Scientist: Which surface of the target does the binder cover?

Colleague: The target is the 1,4-alpha-glucan branching protein from Psychromonas, possibly just one domain of it. The binder, a nanobody, covers a patch of strands and loops where hydrophobic side chains lie among acidic and other polar ones. All structures and changes in binding here are computed, not measured.

Scientist: The target sequence is: MSIKKQYLKSKPEVKITFEIESKDAADADSISLLSEHNDWQTIEFKKLKSGKFKVAFNVSTATCEGFQYIFQVTNSTGEQSMLLPTGADNYVDNGMNDGGQNAVLKIA

The starting nanobody is: QLQLVESGGGLVQAGGSLRLSCTASGSTSKMGWFRQGPGKEREFVAYIFVGPGVTYYADSVKGRFTISRDNAKNTLYLQMNSLKSEDTAVYYCAAQYRGSSNTAVWGKGTRVTVSS

This is the structural model for those sequences.
Amino acid sequence: MSIKKQYLKSKPEVKITFEIESKDAADADSISLLSEHNDWQTIEFKKLKSGKFKVAFNVSTATCEGFQYIFQVTNSTGEQSMLLPTGADNYVDNGMNDGGQNAVLKIA
Amino acid sequence: QLQLVESGGGLVQAGGSLRLSCTASGSTSKMGWFRQGPGKEREFVAYIFVGPGVTYYADSVKGRFTISRDNAKNTLYLQMNSLKSEDTAVYYCAAQYRGSSNTAVWGKGTRVTVSS
Repeated sequence: MSIKKQYLKSKPEVKITFEIESKDAADADSISLLSEHNDWQTIEFKKLKSGKFKVAFNVSTATCEGFQYIFQVTNSTGEQSMLLPTGADNYVDNGMNDGGQNAVLKIA
Repeated sequence: QLQLVESGGGLVQAGGSLRLSCTASGSTSKMGWFRQGPGKEREFVAYIFVGPGVTYYADSVKGRFTISRDNAKNTLYLQMNSLKSEDTAVYYCAAQYRGSSNTAVWGKGTRVTVSS
């Protein structure tokens, strides 16, 4: 699992890239990002020829200090589960009292 | 201030069905159902991310319960099928404000009793 932060020179923005290898995605057929930065709207990962999954998006450094996120994985039979991403800057209780956490990425 | 009002609880025989409702007074980012059985701690049942409609469930209810939402009515539903005596509990609606922290607001609960 890798996380890349690329701060832009021309704008108060950072490009975030998540990349996860298929072995770490529980043999998922598809993966979606669920994130606080866009009010939990899904962003689907692109599956690469290597079998890795990749997603990239921009976040404002002027308005965002950090955000919570988690992955949703879907297997070949359509079953869905939540995957807690590794390598985050922090982890917090997801507030739903399900024993689960969300990952946190620091931005500003 | 976000307020949640649950309804739909009652007495039902094992194998039966009930549908719970929860109306929210404001904009929410996540909504869910929790329950507390006699002598037990409150436990997670199901929740939904309001925007994308993404759901997930506790293992004990998968395949029997369905969470859904009517966005126009700002109302959360829990369809409970194939009810078992262990589903007997007070069911609570919970929600988070759109764009707020992880602090949840809770309803007062609606009681479900499953008789054998």

Numbering is sequential along each chain, not an antibody scheme, and each design is compared with the best so far, the baseline. What do R98P and S100T do together?

Colleague: Predicted binding is essentially unchanged, so the baseline stays. Binder Arg98 forms a salt bridge with target Asp39, whereas proline finds no lasting partner. Position 100 only grazes the target either way. Binder Gln96 gains a hydrogen bond to the target's Gly95 backbone, which may offset the loss.

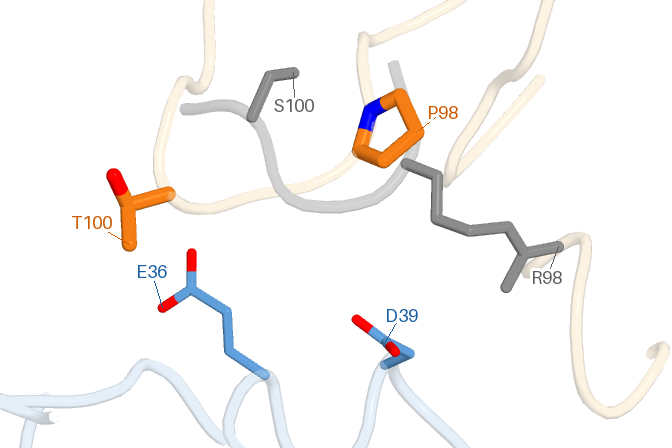
R98P and S100T are shown with old side chains in gray, new ones in orange, and target Glu36 and Asp39 in blue. These views use one predicted model apiece and draw its polar contacts as dashes; the text counts only contacts that most of the models share.

Scientist: What about G51N with P52A?

Colleague: The modelled interface improves greatly, and both mutations are carried forward. Gly51 only brushes target Gln41, while Asn51 rests against it and hydrogen bonds to the side chain and backbone of target Asp39. Ala52 loosens the packing that proline has with target Trp40 and Thr42. The new amide plausibly suits this polar loop, but neither mutation is tested alone.

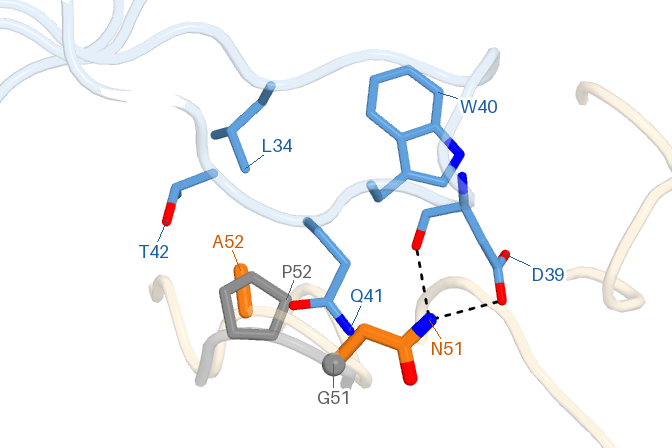
G51N and P52A appear with target Leu34, Asp39, Trp40, Gln41 and Thr42.

Scientist: And S100G?

Colleague: It is predicted to stabilize the complex and joins the baseline. The contacts don't explain why: neither residue steadily touches the target, and target Asp39 loses its side-chain hydrogen bond with binder Asn51 and its packing with binder Arg98. Glycine may let the binder loop adopt a more comfortable shape.

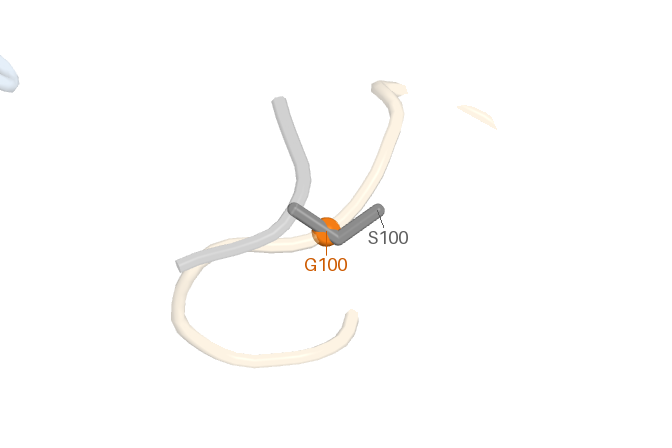
S100G is shown with no target residue near enough to draw.

Scientist: How does N102A fare?

Colleague: Predicted binding is sharply reduced, so asparagine stays. Binder Asn102 hydrogen bonds to the target's Gln68 and Asp93 backbone and lies against its Asn94. Alanine has no side-chain donor or acceptor and merely skims target Gly95. New contacts from binder Lys30 and Arg98 apparently cannot compensate.

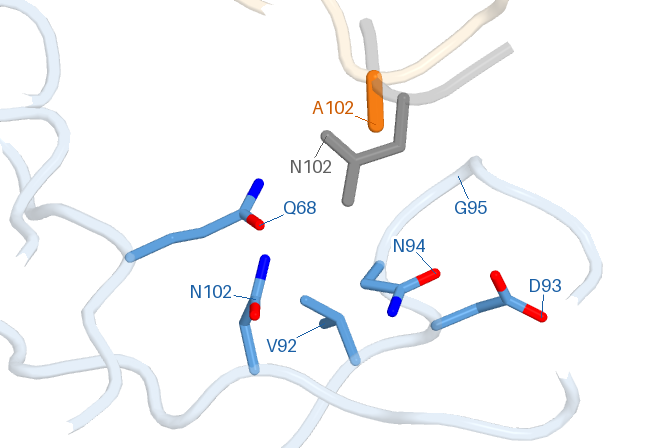
N102A is drawn beside the target's Gln68, Asp93, Asn94 and Gly95.

Scientist: What happens with V54Y?

Colleague: The predicted effect is strongly negative, and valine remains. Binder Val54 sits against target Leu34 and Gln72. Tyrosine keeps both and reaches target Thr42, while binder Tyr56 gains a hydrogen bond to Gln72. Added contacts don't account for a loss, though the ring may be too bulky here.

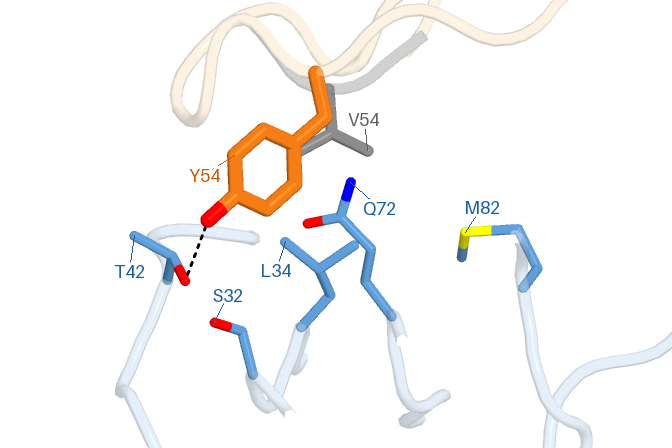
V54Y appears among target Ser32, Leu34, Thr42, Gln72 and Met82.

Scientist: And M31W together with A52T?

Colleague: The pair is predicted to destabilize the complex severely and is dropped. In the baseline, Met31 lightly touches target Met96, and Ala52 grazes target Leu34, Trp40 and Thr42. The mutant cannot be placed reliably, so its contacts are unknown. Either larger side chain could be responsible.

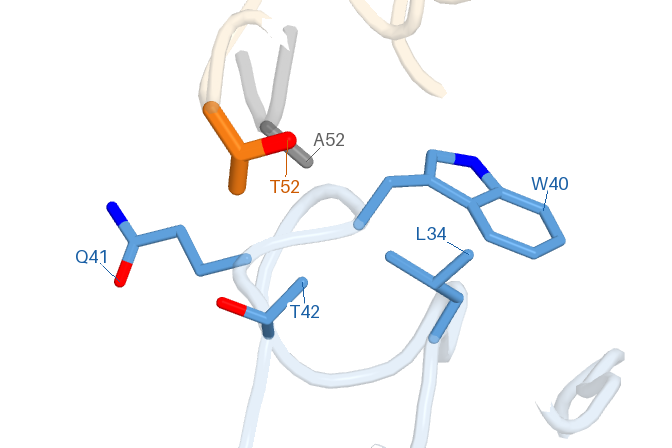
A52T is shown near target Leu34, Trp40, Gln41 and Thr42.

Scientist: What do V54I and Q96H give?

Colleague: The modelled interface deteriorates markedly, so neither is kept. Ile54 retains valine's partners and adds target Thr42. Binder Gln96 hydrogen bonds to the target's Asn94 backbone and leans on its Met96; histidine keeps Met96 but shifts the bond to Gly95. Crowding at position 54 would fit the tyrosine result, although this design cannot separate the two mutations.

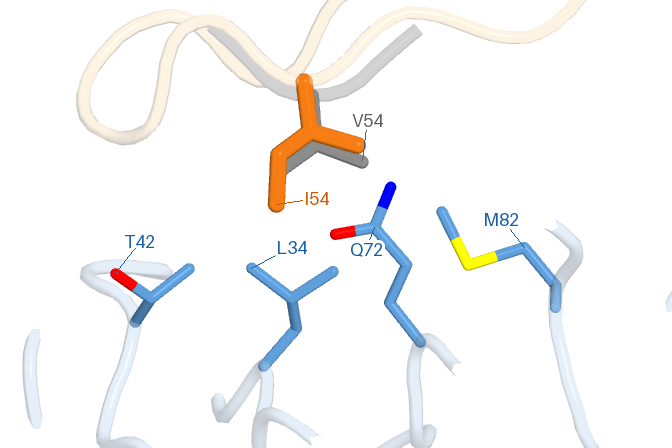
V54I is drawn with target Leu34, Thr42, Gln72 and Met82.

Scientist: What about N102D?

Colleague: Predicted binding is greatly reduced, and the baseline stands. Aspartate has nearly asparagine's shape, yet the contacts with target Gln68, Asp93 and Asn94 dwindle to a faint touch on Gln68. Binder Gln96 also loses its hydrogen bond. Together with alanine, this suggests a need for the amide's hydrogen-bond donor; negative charge near Asp93 may add a penalty.

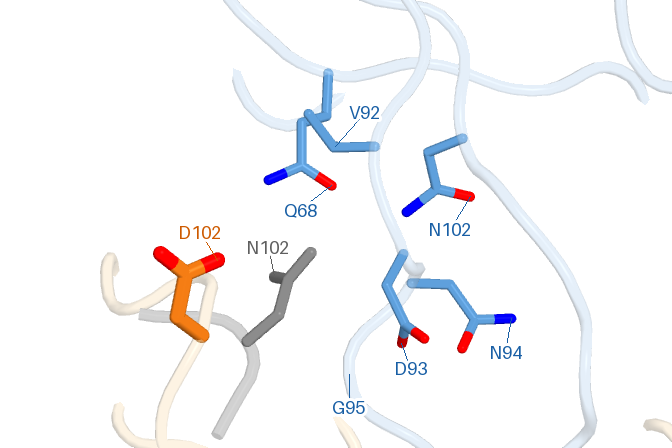
N102D appears beside the target's Gln68, Asp93, Asn94 and Gly95.

Scientist: How does Y56I do?

Colleague: The predicted effect is positive, making this the baseline. Binder Tyr56 rests on target Met82, which isoleucine hardly reaches. Elsewhere, however, binder Tyr47 gains packing and a hydrogen bond with target Asp98, and binder Lys30 settles against target Trp40. The benefit may therefore be indirect, with a smaller side chain letting other residues fit better.

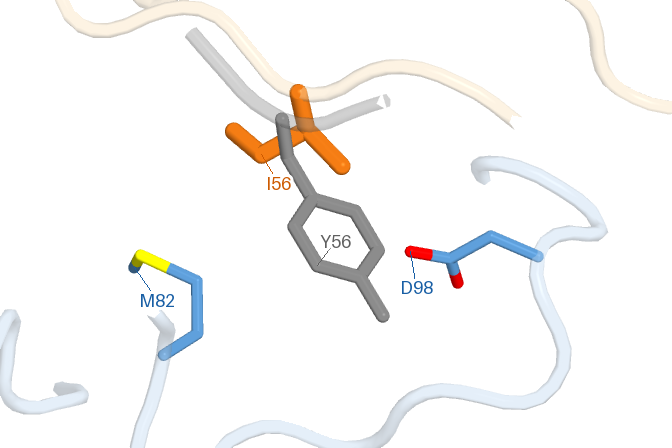
Y56I is shown with target Met82 and Asp98.

Scientist: And Q96L?

Colleague: Predicted binding is about the same, so glutamine stays. Leucine gives up the hydrogen bond to the target's Asn94 backbone but lies against its Gly95 and Met96. The binder's Lys30 also leaves target Trp40, and its Tyr47 loses the hydrogen bond. Nonpolar packing may make up the difference.

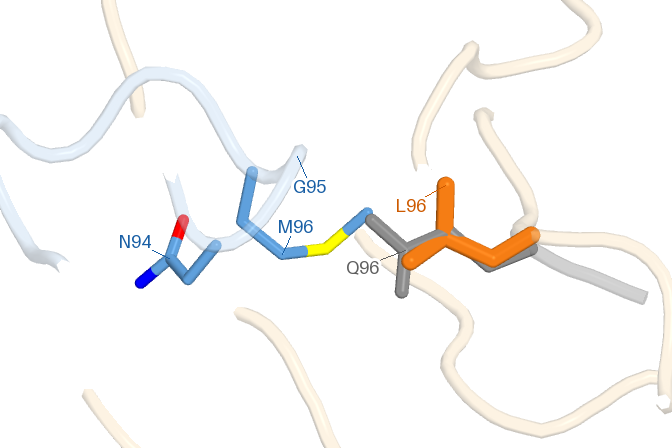
Q96L is drawn against target Asn94, Gly95 and Met96.

Scientist: What does G100N do?

Colleague: It is predicted to destabilize the complex, and glycine is retained. Gly100 brushes target Glu36, while asparagine holds no steady contact. Binder Ser101 gains hydrogen bonds to target Glu36 and Trp40, but binder Asn102 loses its hold on target Asp93 and Asn94. The loop seems to trade valuable contacts for lesser ones.

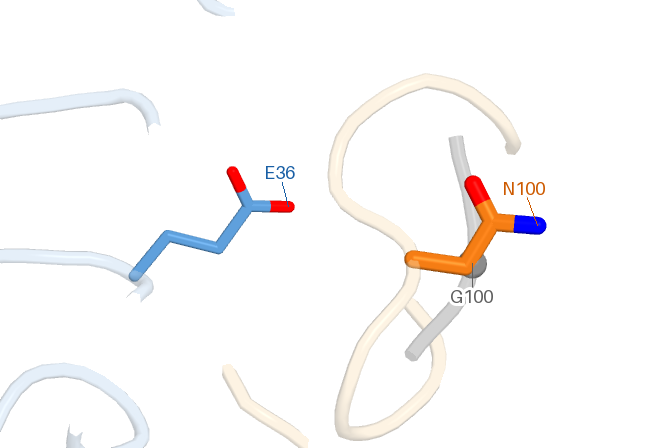
G100N appears near target Glu36.

Scientist: What about R98K?

Colleague: The predicted effect is neutral, and arginine stays. Both positive side chains lie against target Asp39 and form a salt bridge with it. Since the earlier proline design also holds level, that bridge may be dispensable.

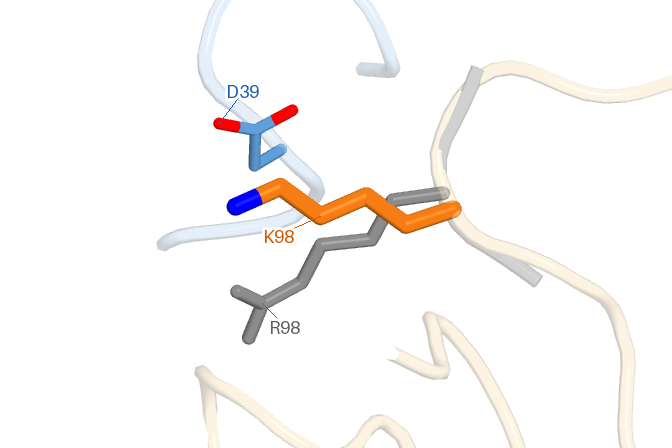
R98K is shown beside target Asp39.

Scientist: How does Q96T fare?

Colleague: The modelled interface deteriorates, so the mutation is set aside. Threonine loses glutamine's bond to the target's Asn94 backbone and scarcely reaches its Met96, probably because it is too short. Binder Ser29 and Lys30 gain hydrogen bonds to the target, while binder Tyr47 loses its own.

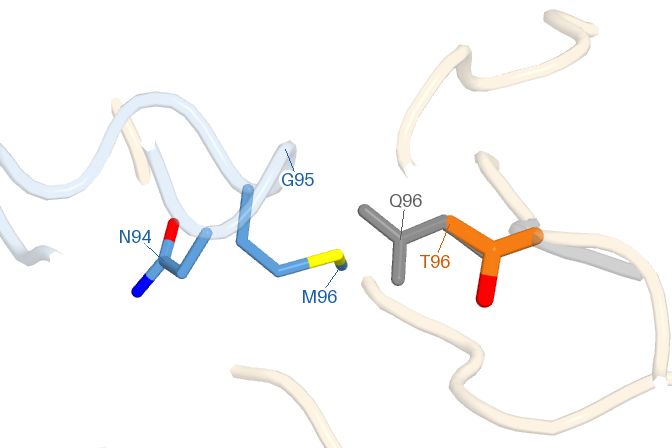
Q96T is drawn with target Asn94, Gly95 and Met96.

Scientist: And Y47A?

Colleague: Predicted binding is reduced, and tyrosine remains. Binder Tyr47 lies against target Met96 and Asp98 and hydrogen bonds to the latter, whereas alanine makes no lasting contact. A ring tipped with a hydroxyl seems well matched to this partly hydrophobic, partly acidic loop.

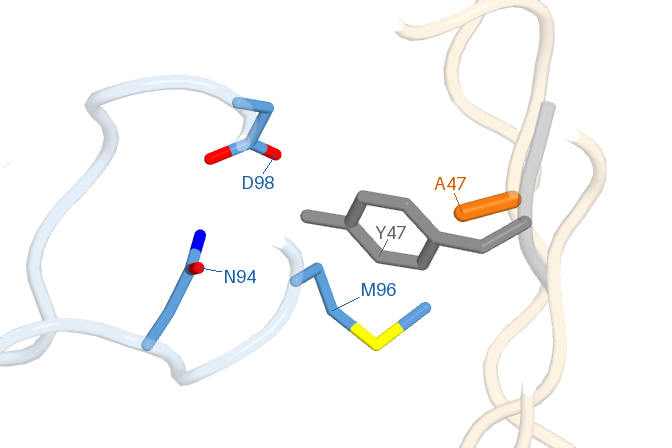
Y47A appears with target Asn94, Met96 and Asp98.

Scientist: What happens with Q96F?

Colleague: The predicted effect is negative, leaving the baseline as it is. Like leucine, phenylalanine packs against target Gly95 and Met96 without glutamine's hydrogen bond. Here, though, binder Tyr47 loses both its bond and its packing with target Asp98, so the larger ring may disturb nearby contacts.

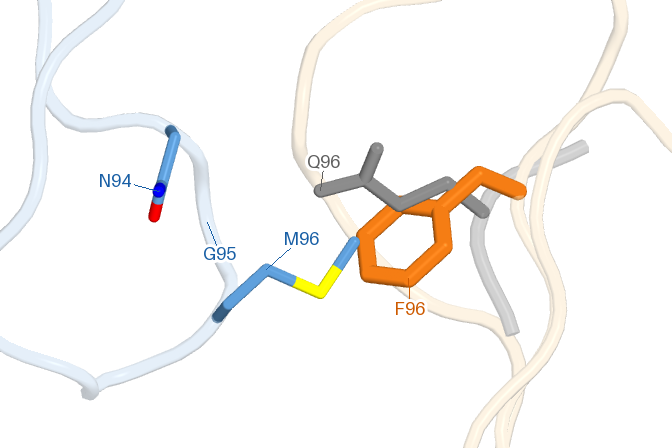
Q96F is shown against target Asn94, Gly95 and Met96.

Scientist: What about A104L?

Colleague: Predicted binding is improved, and the mutation is carried forward. Binder Ala104 only skims target Gly95, while leucine reaches target Met96. Covering more of that hydrophobic side chain plausibly outweighs the lost contact between binder Lys30 and target Trp40.

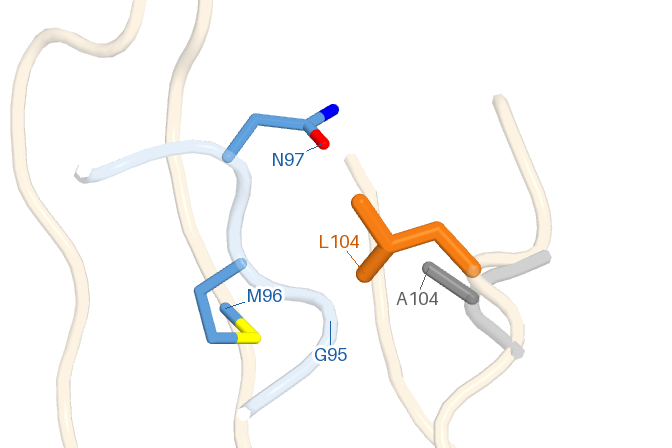
A104L is drawn beside target Gly95, Met96 and Asn97.

Scientist: And K30S with N51F?

Colleague: They are predicted to destabilize the complex greatly, and neither is kept. In the baseline, Lys30 rests on target Met96, while Asn51 bonds to the target's Asp39 backbone and lies against its Gln41. The mutant has no trustworthy placement. Serine's short reach or phenylalanine's nonpolar bulk could each be at fault.

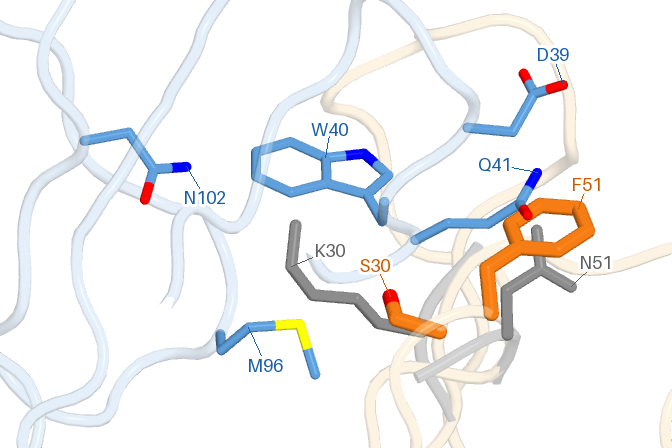
K30S and N51F are laid onto the baseline's pose, with target Asp39, Trp40, Gln41, Met96 and Asn102.

Scientist: Which design comes out best overall?

Colleague: The one carrying G51N, P52A, Y56I, S100G and A104L. Its predicted binding is far better than the starting design's, and its interface is modelled with confidence.

Its sequence is: QLQLVESGGGLVQAGGSLRLSCTASGSTSKMGWFRQGPGKEREFVAYIFVNAGVTIYADSVKGRFTISRDNAKNTLYLQMNSLKSEDTAVYYCAAQYRGGSNTLVWGKGTRVTVSS

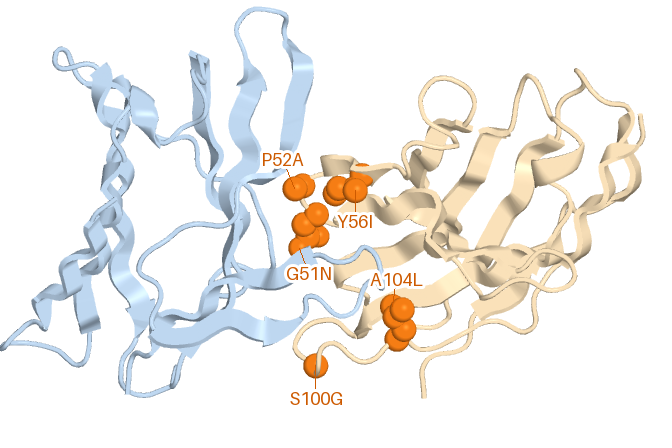
The whole final complex shows the target in pale blue and the binder in pale orange, with side chains that differ from the start as orange spheres.

Scientist: So what does this target want from a binder?

Colleague: The predictions favor surrounding target Met96 with aromatic or long side chains, here the binder's Lys30, Phe34, Tyr47, Gln96 and Leu104. Binder Tyr47 and Phe44 also meet target Asp98. On the other hydrophobic patch, binder Phe49 covers target Leu34, Trp40 and Met82, with a compact valine at binder position 54. The three phenylalanines are never varied, so their role rests on contacts alone.

For polar contacts, the predictions favor neutral amides: binder Asn102 against the target's Gln68 and Asp93 backbone, and binder Asn51, accompanied by Ala52, against the target's Asp39 loop. Elsewhere in the binder they favor glycine at 100, isoleucine over tyrosine at 56, and glutamine or leucine at 96, while 98 is tolerant.

They disfavor alanine or aspartate at 102, alanine at 47, tyrosine at 54, asparagine at 100, and threonine or phenylalanine at 96. The pairs M31W with A52T, V54I with Q96H, and K30S with N51F are also predicted to be costly, though the blame within each pair is unresolved.